Student: The target is an MPN domain-containing protein from a Salegentibacter species.

Target sequence: MVDIKIVIKNALEKLASSLILVHNHPSGNAKPGENDKVQTRLLKEAAALFDISLLDHLIIAGDEYFSFADDGLI

Starting nanobody, with both chains numbered sequentially: QVQLQESGGGLVQPGGSLRLSCAASGSIPSDNLMGWYRQTPGNQRELVATIFSTGASKYADSLKGRFTISRENAENTVYLQMNSLKPEDTAIYYCKYGDIEFGVILADYWGQGTQVTVSS

Co-folded model of the target and the binder:
Amino acid sequence: MVDIKIVIKNALEKLASSLILVHNHPSGNAKPGENDKVQTRLLKEAAALFDISLLDHLIIAGDEYFSFADDGLI
Amino acid sequence: QVQLQESGGGLVQPGGSLRLSCAASGSIPSDNLMGWYRQTPGNQRELVATIFSTGASKYADSLKGRFTISRENAENTVYLQMNSLKPEDTAIYYCKYGDIEFGVILADYWGQGTQVTVSS
């Protein structure tokens, strides 16, 4: 579960210039859903207002994970 | 703060094997991501393999089958077993570490790098 206000709050408190989002799919399917893509876009836009770069979104599923950056989705 | 200690690099013949290790020390939360990247002169660092503290892992497609990543959580140490080494595997191999807090990695730590040279 991603709470954008908590993510941004923590990034600002640590003076971070970048972040990587990490998310778990309990179903075992690492493929991003539409909600995952929407949340990724919203976080990227919100972080950019504070000059914070969203570098990647990693989805954990079972023994593997998916990277938005590796698949050109970010 | 997290410190990374890399070891296991060196010179090896084509077809040979090496095992890299990277120990993370300092304030290490239980949820983290560790892994290996490599860099040749004039190129960006490229993924070799990464592994979450949960065991979930990912490899560069071209290296899957020859390289195996594993970790020992009790010692916060990640290993890269490199088999069937080829001259194109020659690079500086960097350990990477990221804490995962509230579903994000906000700080990335990199090792100093260890040279792997595959030459006849």

Tutor: Every structure and binding outcome here comes from computation rather than experiment.

Student: The first candidate mutates the binder with F52Y and L106R. F52 in CDR2 rests against target V22, L58, I60 and Y65, and L106 in CDR3 against target N10, A11, A16 and L19. Does the pair weaken or strengthen predicted binding?

Tutor: It weakens it greatly, so we keep the starting design. No reliable bound arrangement emerges. Burying a hydroxyl or a charge in these largely nonpolar patches may be costly.

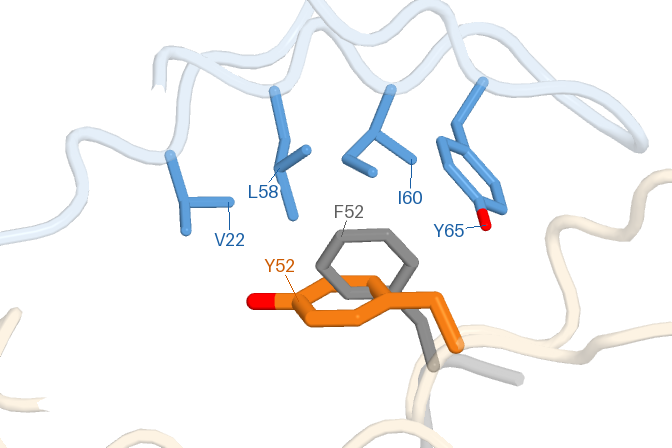
F52Y near target V22, L58, I60 and Y65, with the old side chain gray, the new one orange and target residues blue. Throughout, dashed lines are the polar contacts of just the one model drawn; a bond that most other predictions lack is treated as absent in the text.

Student: Next come A56T and K58W in CDR2. A56 touches target D63 and E64, while K58 lies against target Y65 and forms a salt bridge with D70. Is this candidate expected to bind worse?

Tutor: Yes, much worse, and its placement is uncertain. Tryptophan cannot form that salt bridge, and branched threonine may crowd its neighbours.

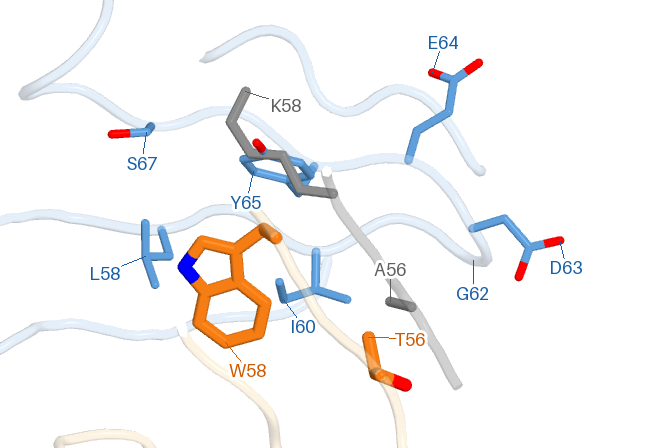
K58W and A56T near target D63, E64, Y65 and S67.

Student: Binder D31 in CDR1 has no consistent contact, and S57 makes a backbone hydrogen bond with target D63. Do D31L and S57T favour predicted binding or disfavour it?

Tutor: They disfavour it, leaving no dependable complex. Threonine can make the same backbone bond, so the contacts offer no clear explanation.

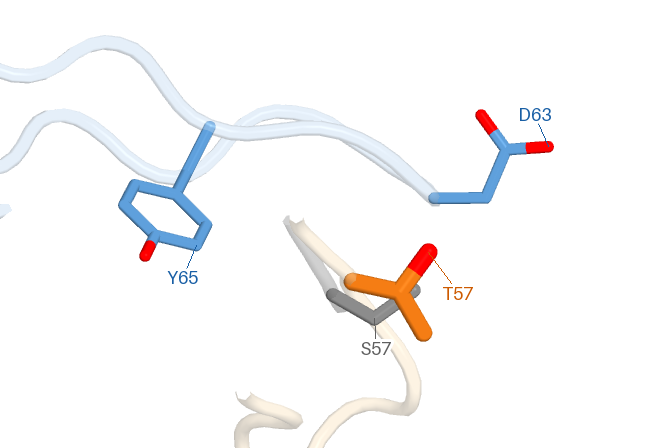
S57T beside target D63 and Y65.

Student: A56S changes the alanine beside target D63 and E64, and L106Y the leucine on target N10, A11, A16 and L19. Would you keep this candidate or drop it?

Tutor: Keep it; predicted binding improves, making it the best design so far. S56 hydrogen-bonds to the backbone of target G62. Y106 hydrogen-bonds to target N10 and lies against A11, K14 and A16. Both added hydroxyls may help, though their contributions cannot be separated.

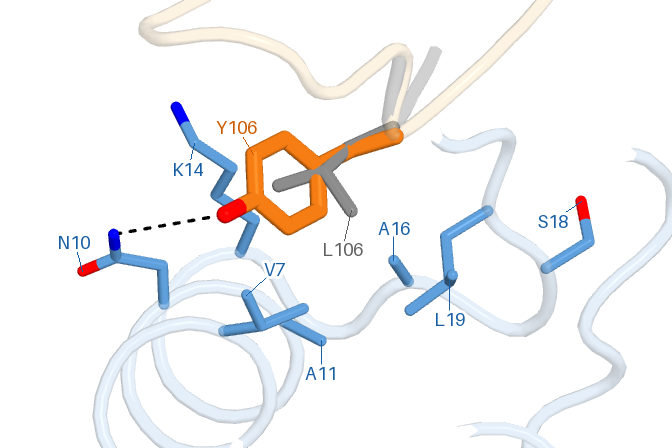
L106Y among target N10, A11, K14, A16 and L19.

Student: Binder G55 only grazes target D63, and G103 pairs its backbone with target V22. Do G55E and G103R weaken or strengthen modelled binding?

Tutor: They weaken it sharply, with no trustworthy fit. Arginine may lack room where glycine meets the target's strand, and target D63 may repel the glutamate.

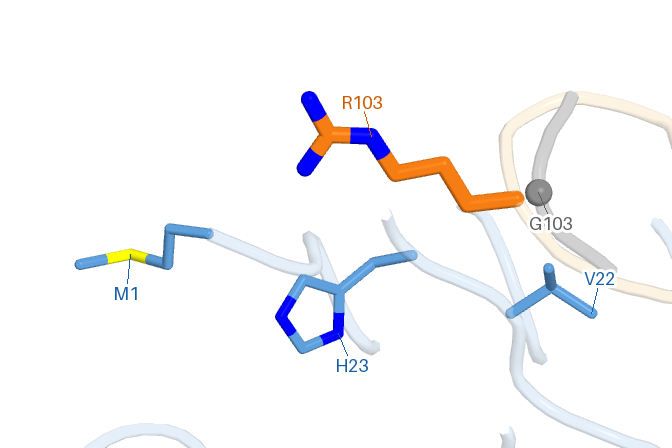
G103R near target M1, V22 and H23.

Student: In CDR3, I100 touches target V22 and E101 forms a salt bridge with target K14. Is a candidate with I100F and E101M predicted to bind worse?

Tutor: Yes, far worse, and its contacts are unresolved. Methionine gives up the charge pairing, and the phenyl ring may fit poorly against target V22.

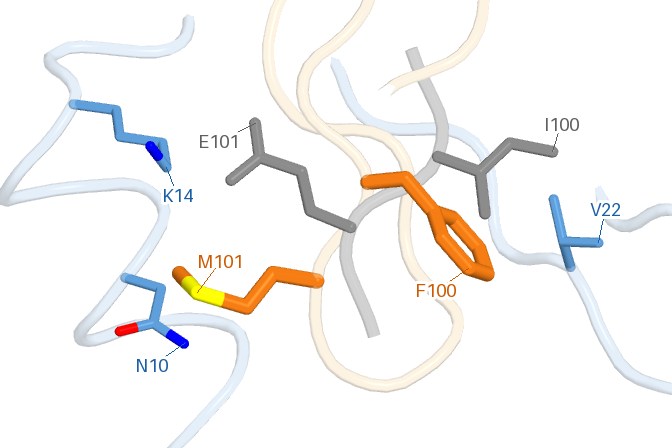
E101M and I100F near target N10, K14 and V22.

Student: Binder S56 bonds to target G62 and touches E64, while S57 shares backbone bonds with target D63 and Y65. Do S56Y and S57Q favour computed binding or disfavour it?

Tutor: They strongly disfavour it. The binder has no convincing position, but one possibility is that tyrosine is too bulky for the serine's place.

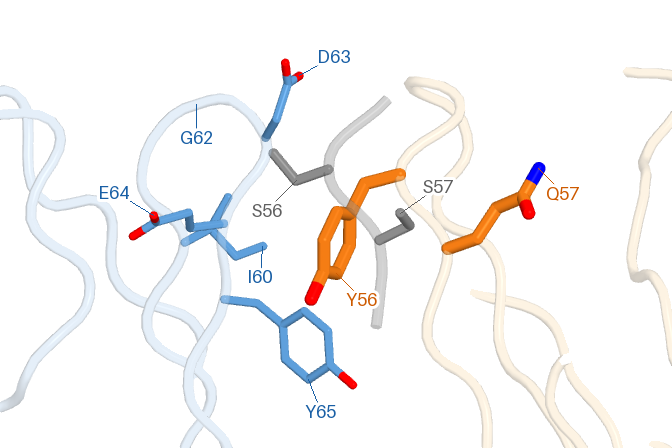
S56Y and S57Q near target G62, D63, E64 and Y65.

Student: L33P replaces a CDR1 leucine that just brushes target L58 and Y65. Keep it or drop it?

Tutor: Drop it; predicted binding suffers badly, and the bound arrangement becomes uncertain. With so little direct contact at stake, proline probably disturbs the binder's own backbone, since it restricts rotation and removes a hydrogen-bond donor.

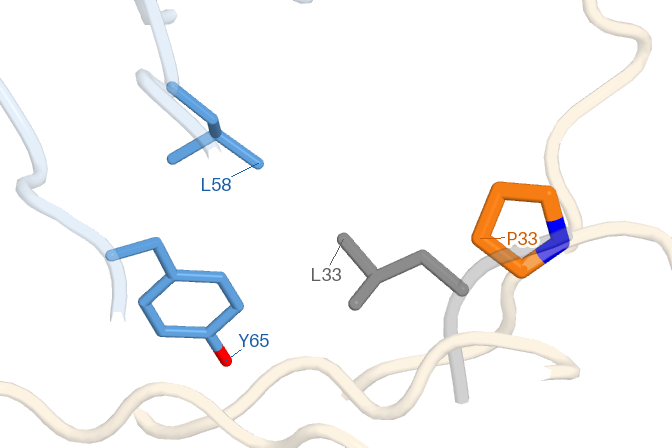
L33P beside target L58 and Y65.

Student: A107 in CDR3 has no lasting contact with the target. Does A107G weaken or strengthen predicted binding?

Tutor: Neither; it's steady, so A107 stays. Glycine gains backbone hydrogen bonding with target S18, but its extra flexibility may offset the benefit.

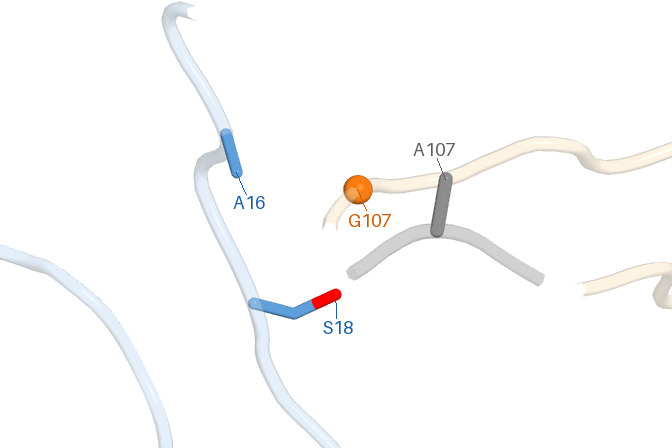
A107G near target A16 and S18.

Student: F52W changes the ring on target V22, L58, I60 and Y65, and E101P changes the salt-bridge partner of target K14. Is this candidate expected to bind worse?

Tutor: Yes, much worse, without a credible bound structure. Tryptophan may overfill the patch, while proline removes the charge and could distort CDR3.

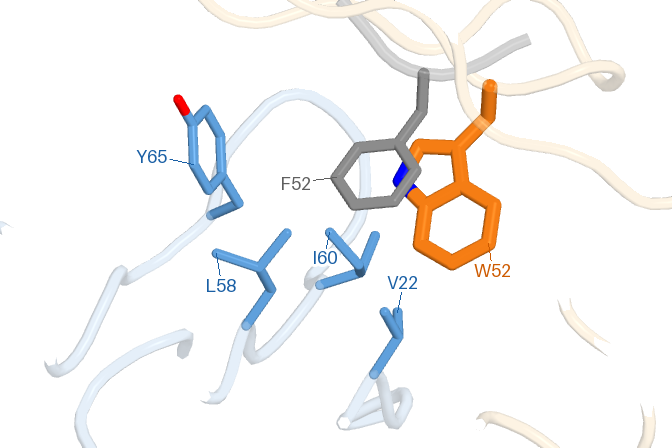
F52W near target V22, L58, I60 and Y65.

Student: P29 in CDR1 makes no regular contact, while T50 in CDR2 touches and hydrogen-bonds to target Y65. Do P29L and T50N favour modelled binding or disfavour it?

Tutor: They favour it greatly, and both join the best design so far. N50 keeps the same contacts, L29 gains none, and binder K58 loses some packing against target S67 and D70. That doesn't explain the gain; better hydrogen-bond geometry or a more relaxed CDR1 are only guesses.

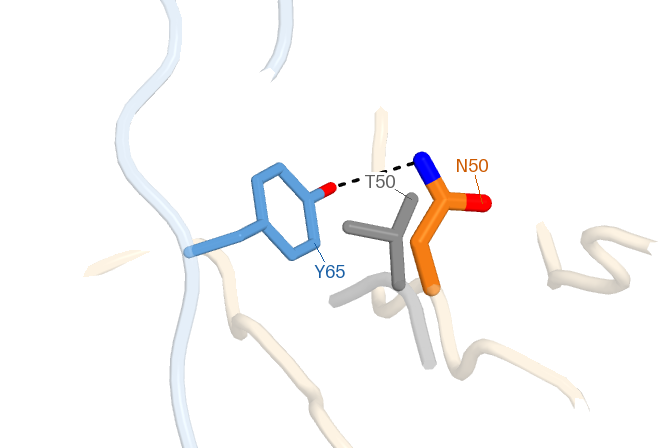
T50N beside target Y65.

Student: D99P replaces a CDR3 aspartate with no stable target contact. Would you keep it or drop it?

Tutor: Keep it; predicted binding improves, so it becomes the best design so far. P99 has no stable contact either, and binder residues 104 to 106 lose some packing. The benefit is presumably indirect, perhaps from stiffening the loop or removing a charge.

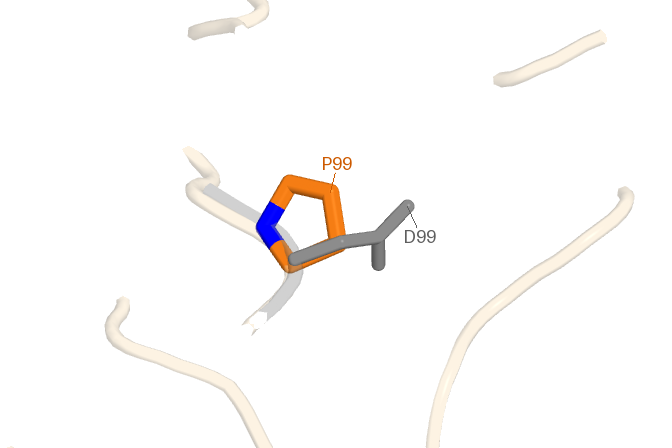
D99P, with no target residue close enough to be drawn.

Student: Binder S56 bonds to target G62 and touches E64, and V104 in CDR3 meets V7 on a target helix. Do S56F and V104I weaken or strengthen computed binding?

Tutor: They weaken it severely. F56 spreads over target I60, D63, E64 and Y65, and I104 adds target L19 and L21. However, the G62 bond disappears, binder N50 loses target Y65, and binder F52 loses target L58. The new ring seems to displace its CDR2 neighbours.

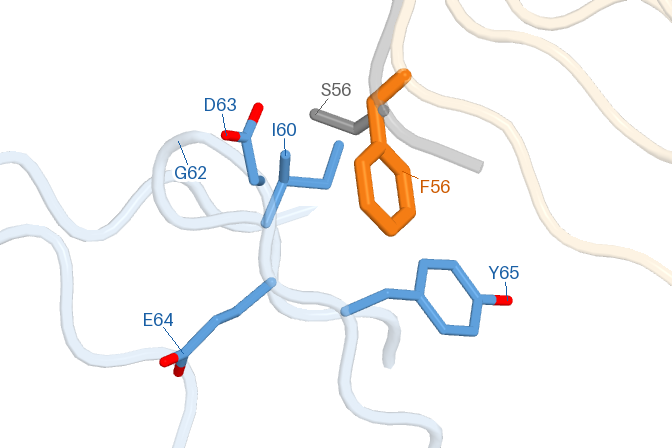
S56F among target I60, G62, D63, E64 and Y65.

Student: G55D changes the glycine skimming target D63, and V104L the valine on target V7. Is this candidate predicted to bind worse?

Tutor: Yes, worse. D55 still hardly reaches target D63, and L104 adds target L21. Binder Y106 regains target A16 but loses its hydrogen bond to N10. That loss, or repulsion between the aspartates, could be responsible.

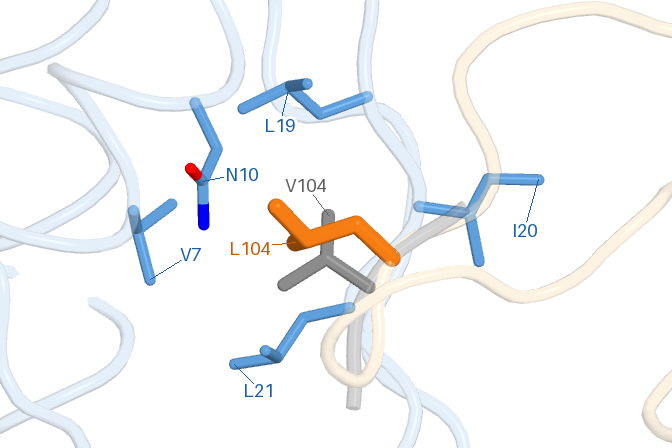
V104L near target V7, N10, L19 and L21.

Student: Binder V104 touches target V7, while Y106 lies along target N10, A11 and K14, hydrogen-bonding to N10. Do V104M and Y106M favour predicted binding or disfavour it?

Tutor: Neither, it seems, so they aren't carried forward. M104 touches target V7 and L19, M106 touches target A11, K14 and A16, and binder F102 reaches target N10. This packing may compensate for the missing hydrogen bond.

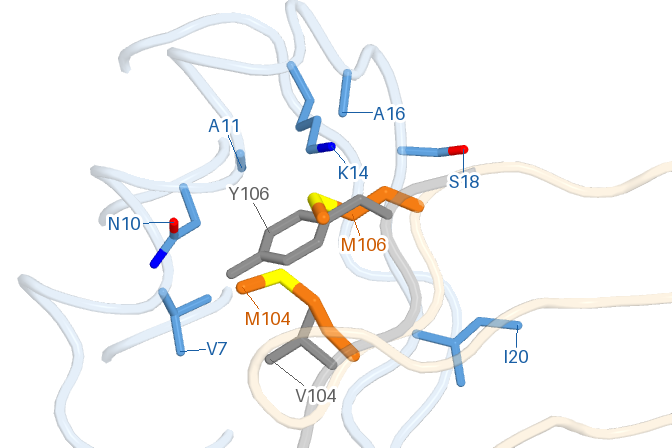
Y106M and V104M near target V7, N10, A11, K14 and A16.

Student: S56E replaces the serine bonded to target G62. I105V shortens a CDR3 residue that touches target V22 and pairs backbones with I20. Keep or drop?

Tutor: Drop it; modelled binding suffers heavily. E56 loses the G62 bond and meets target I60, D63 and E64, where the acids probably repel it. V105 keeps the backbone bond and touches target I20, but no longer reaches V22.

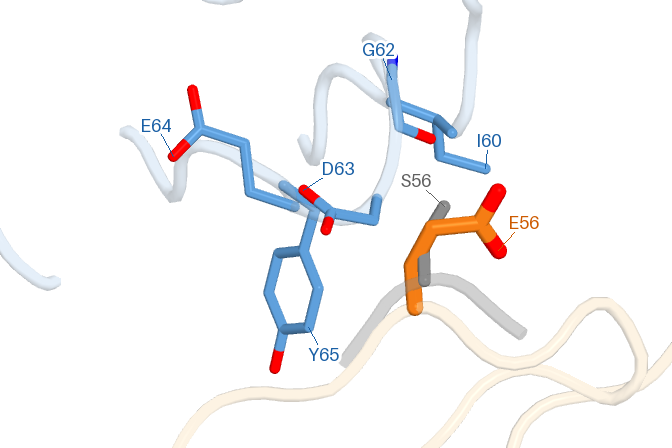
S56E beside target I60, G62, D63 and E64.

Student: Binder S57 has a backbone bond to target D63, and D108 in CDR3 has no persistent contact. Do S57Y and D108S weaken or strengthen predicted binding?

Tutor: They strengthen it, giving the best design so far. Y57 makes backbone bonds with target D63 and Y65 and rests against D63 and E64. Binder S56 loses target E64, while CDR3 gains packing with target L19 and I20. The ring may steady the backbone pairing, though removing the charge at 108 could also matter.

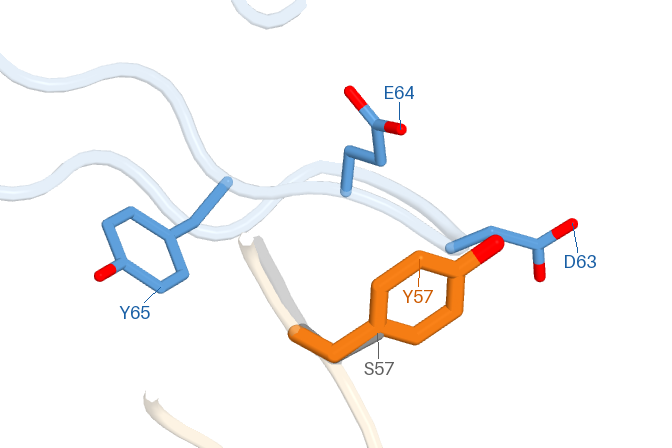
S57Y beside target D63, E64 and Y65.

Student: Y57F alters that same tyrosine. Y106K replaces the ring that now touches target V7, N10, A11, K14 and L19 and hydrogen-bonds to N10. Is this candidate expected to bind worse?

Tutor: Yes, far worse. F57 preserves the tyrosine's contacts, and K106 still bonds to target N10 and covers a similar patch. But binder E101 loses its salt bridge with target K14. A positive charge beside K14 is a possible cause, consistent with the L106R candidate, although neither mutation appears alone.

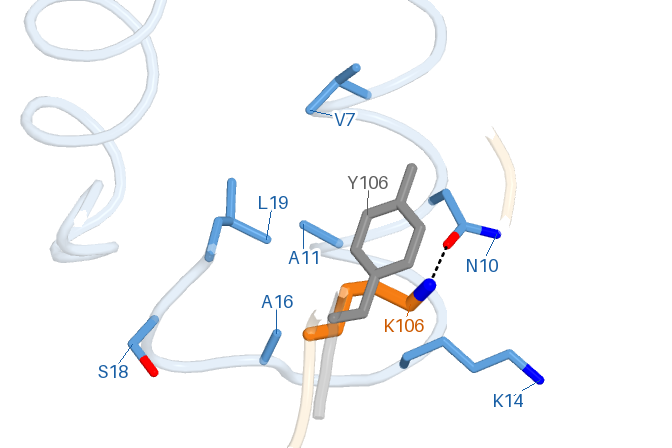
Y106K among target N10, A11, K14, A16 and L19.

Student: Which design is best overall?

Tutor: The one carrying P29L, T50N, A56S, S57Y, D99P, L106Y and D108S. Its interface is confidently modelled, and it is predicted to bind far better than the start.

Final sequence: QVQLQESGGGLVQPGGSLRLSCAASGSILSDNLMGWYRQTPGNQRELVANIFSTGSYKYADSLKGRFTISRENAENTVYLQMNSLKPEDTAIYYCKYGPIEFGVIYASYWGQGTQVTVSS

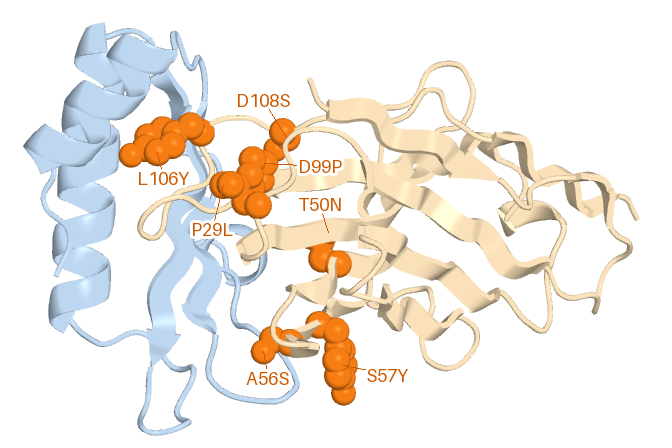
The final complex, with the target pale blue, the binder pale orange and side chains that differ from the start as orange spheres.

Student: So what does this target want from a binder?

Tutor: The predictions favour a grip shared by two loops. In CDR2, they favour N50 bonding to target Y65, phenylalanine at 52 on the hydrophobic patch, and a small hydrogen-bond donor at 56 for target G62. Y57 pairs backbones with the target, and positive K58 meets target D70.

In CDR3, they favour G103 and I105 pairing with the target's strand at V22 and I20, nonpolar side chains at 100 and 104, and an acid at 101 for target K14. Position 106 suits a large, uncharged residue such as tyrosine, and proline at 99 appears to help indirectly.

Most mutations come in pairs, so individual preferences remain tentative. Still, the predictions argue against enlarging binder residues 52 or 103, bulk at 56, acids at 55 or 56, positive charge at 106, proline at 33, and giving up either salt bridge.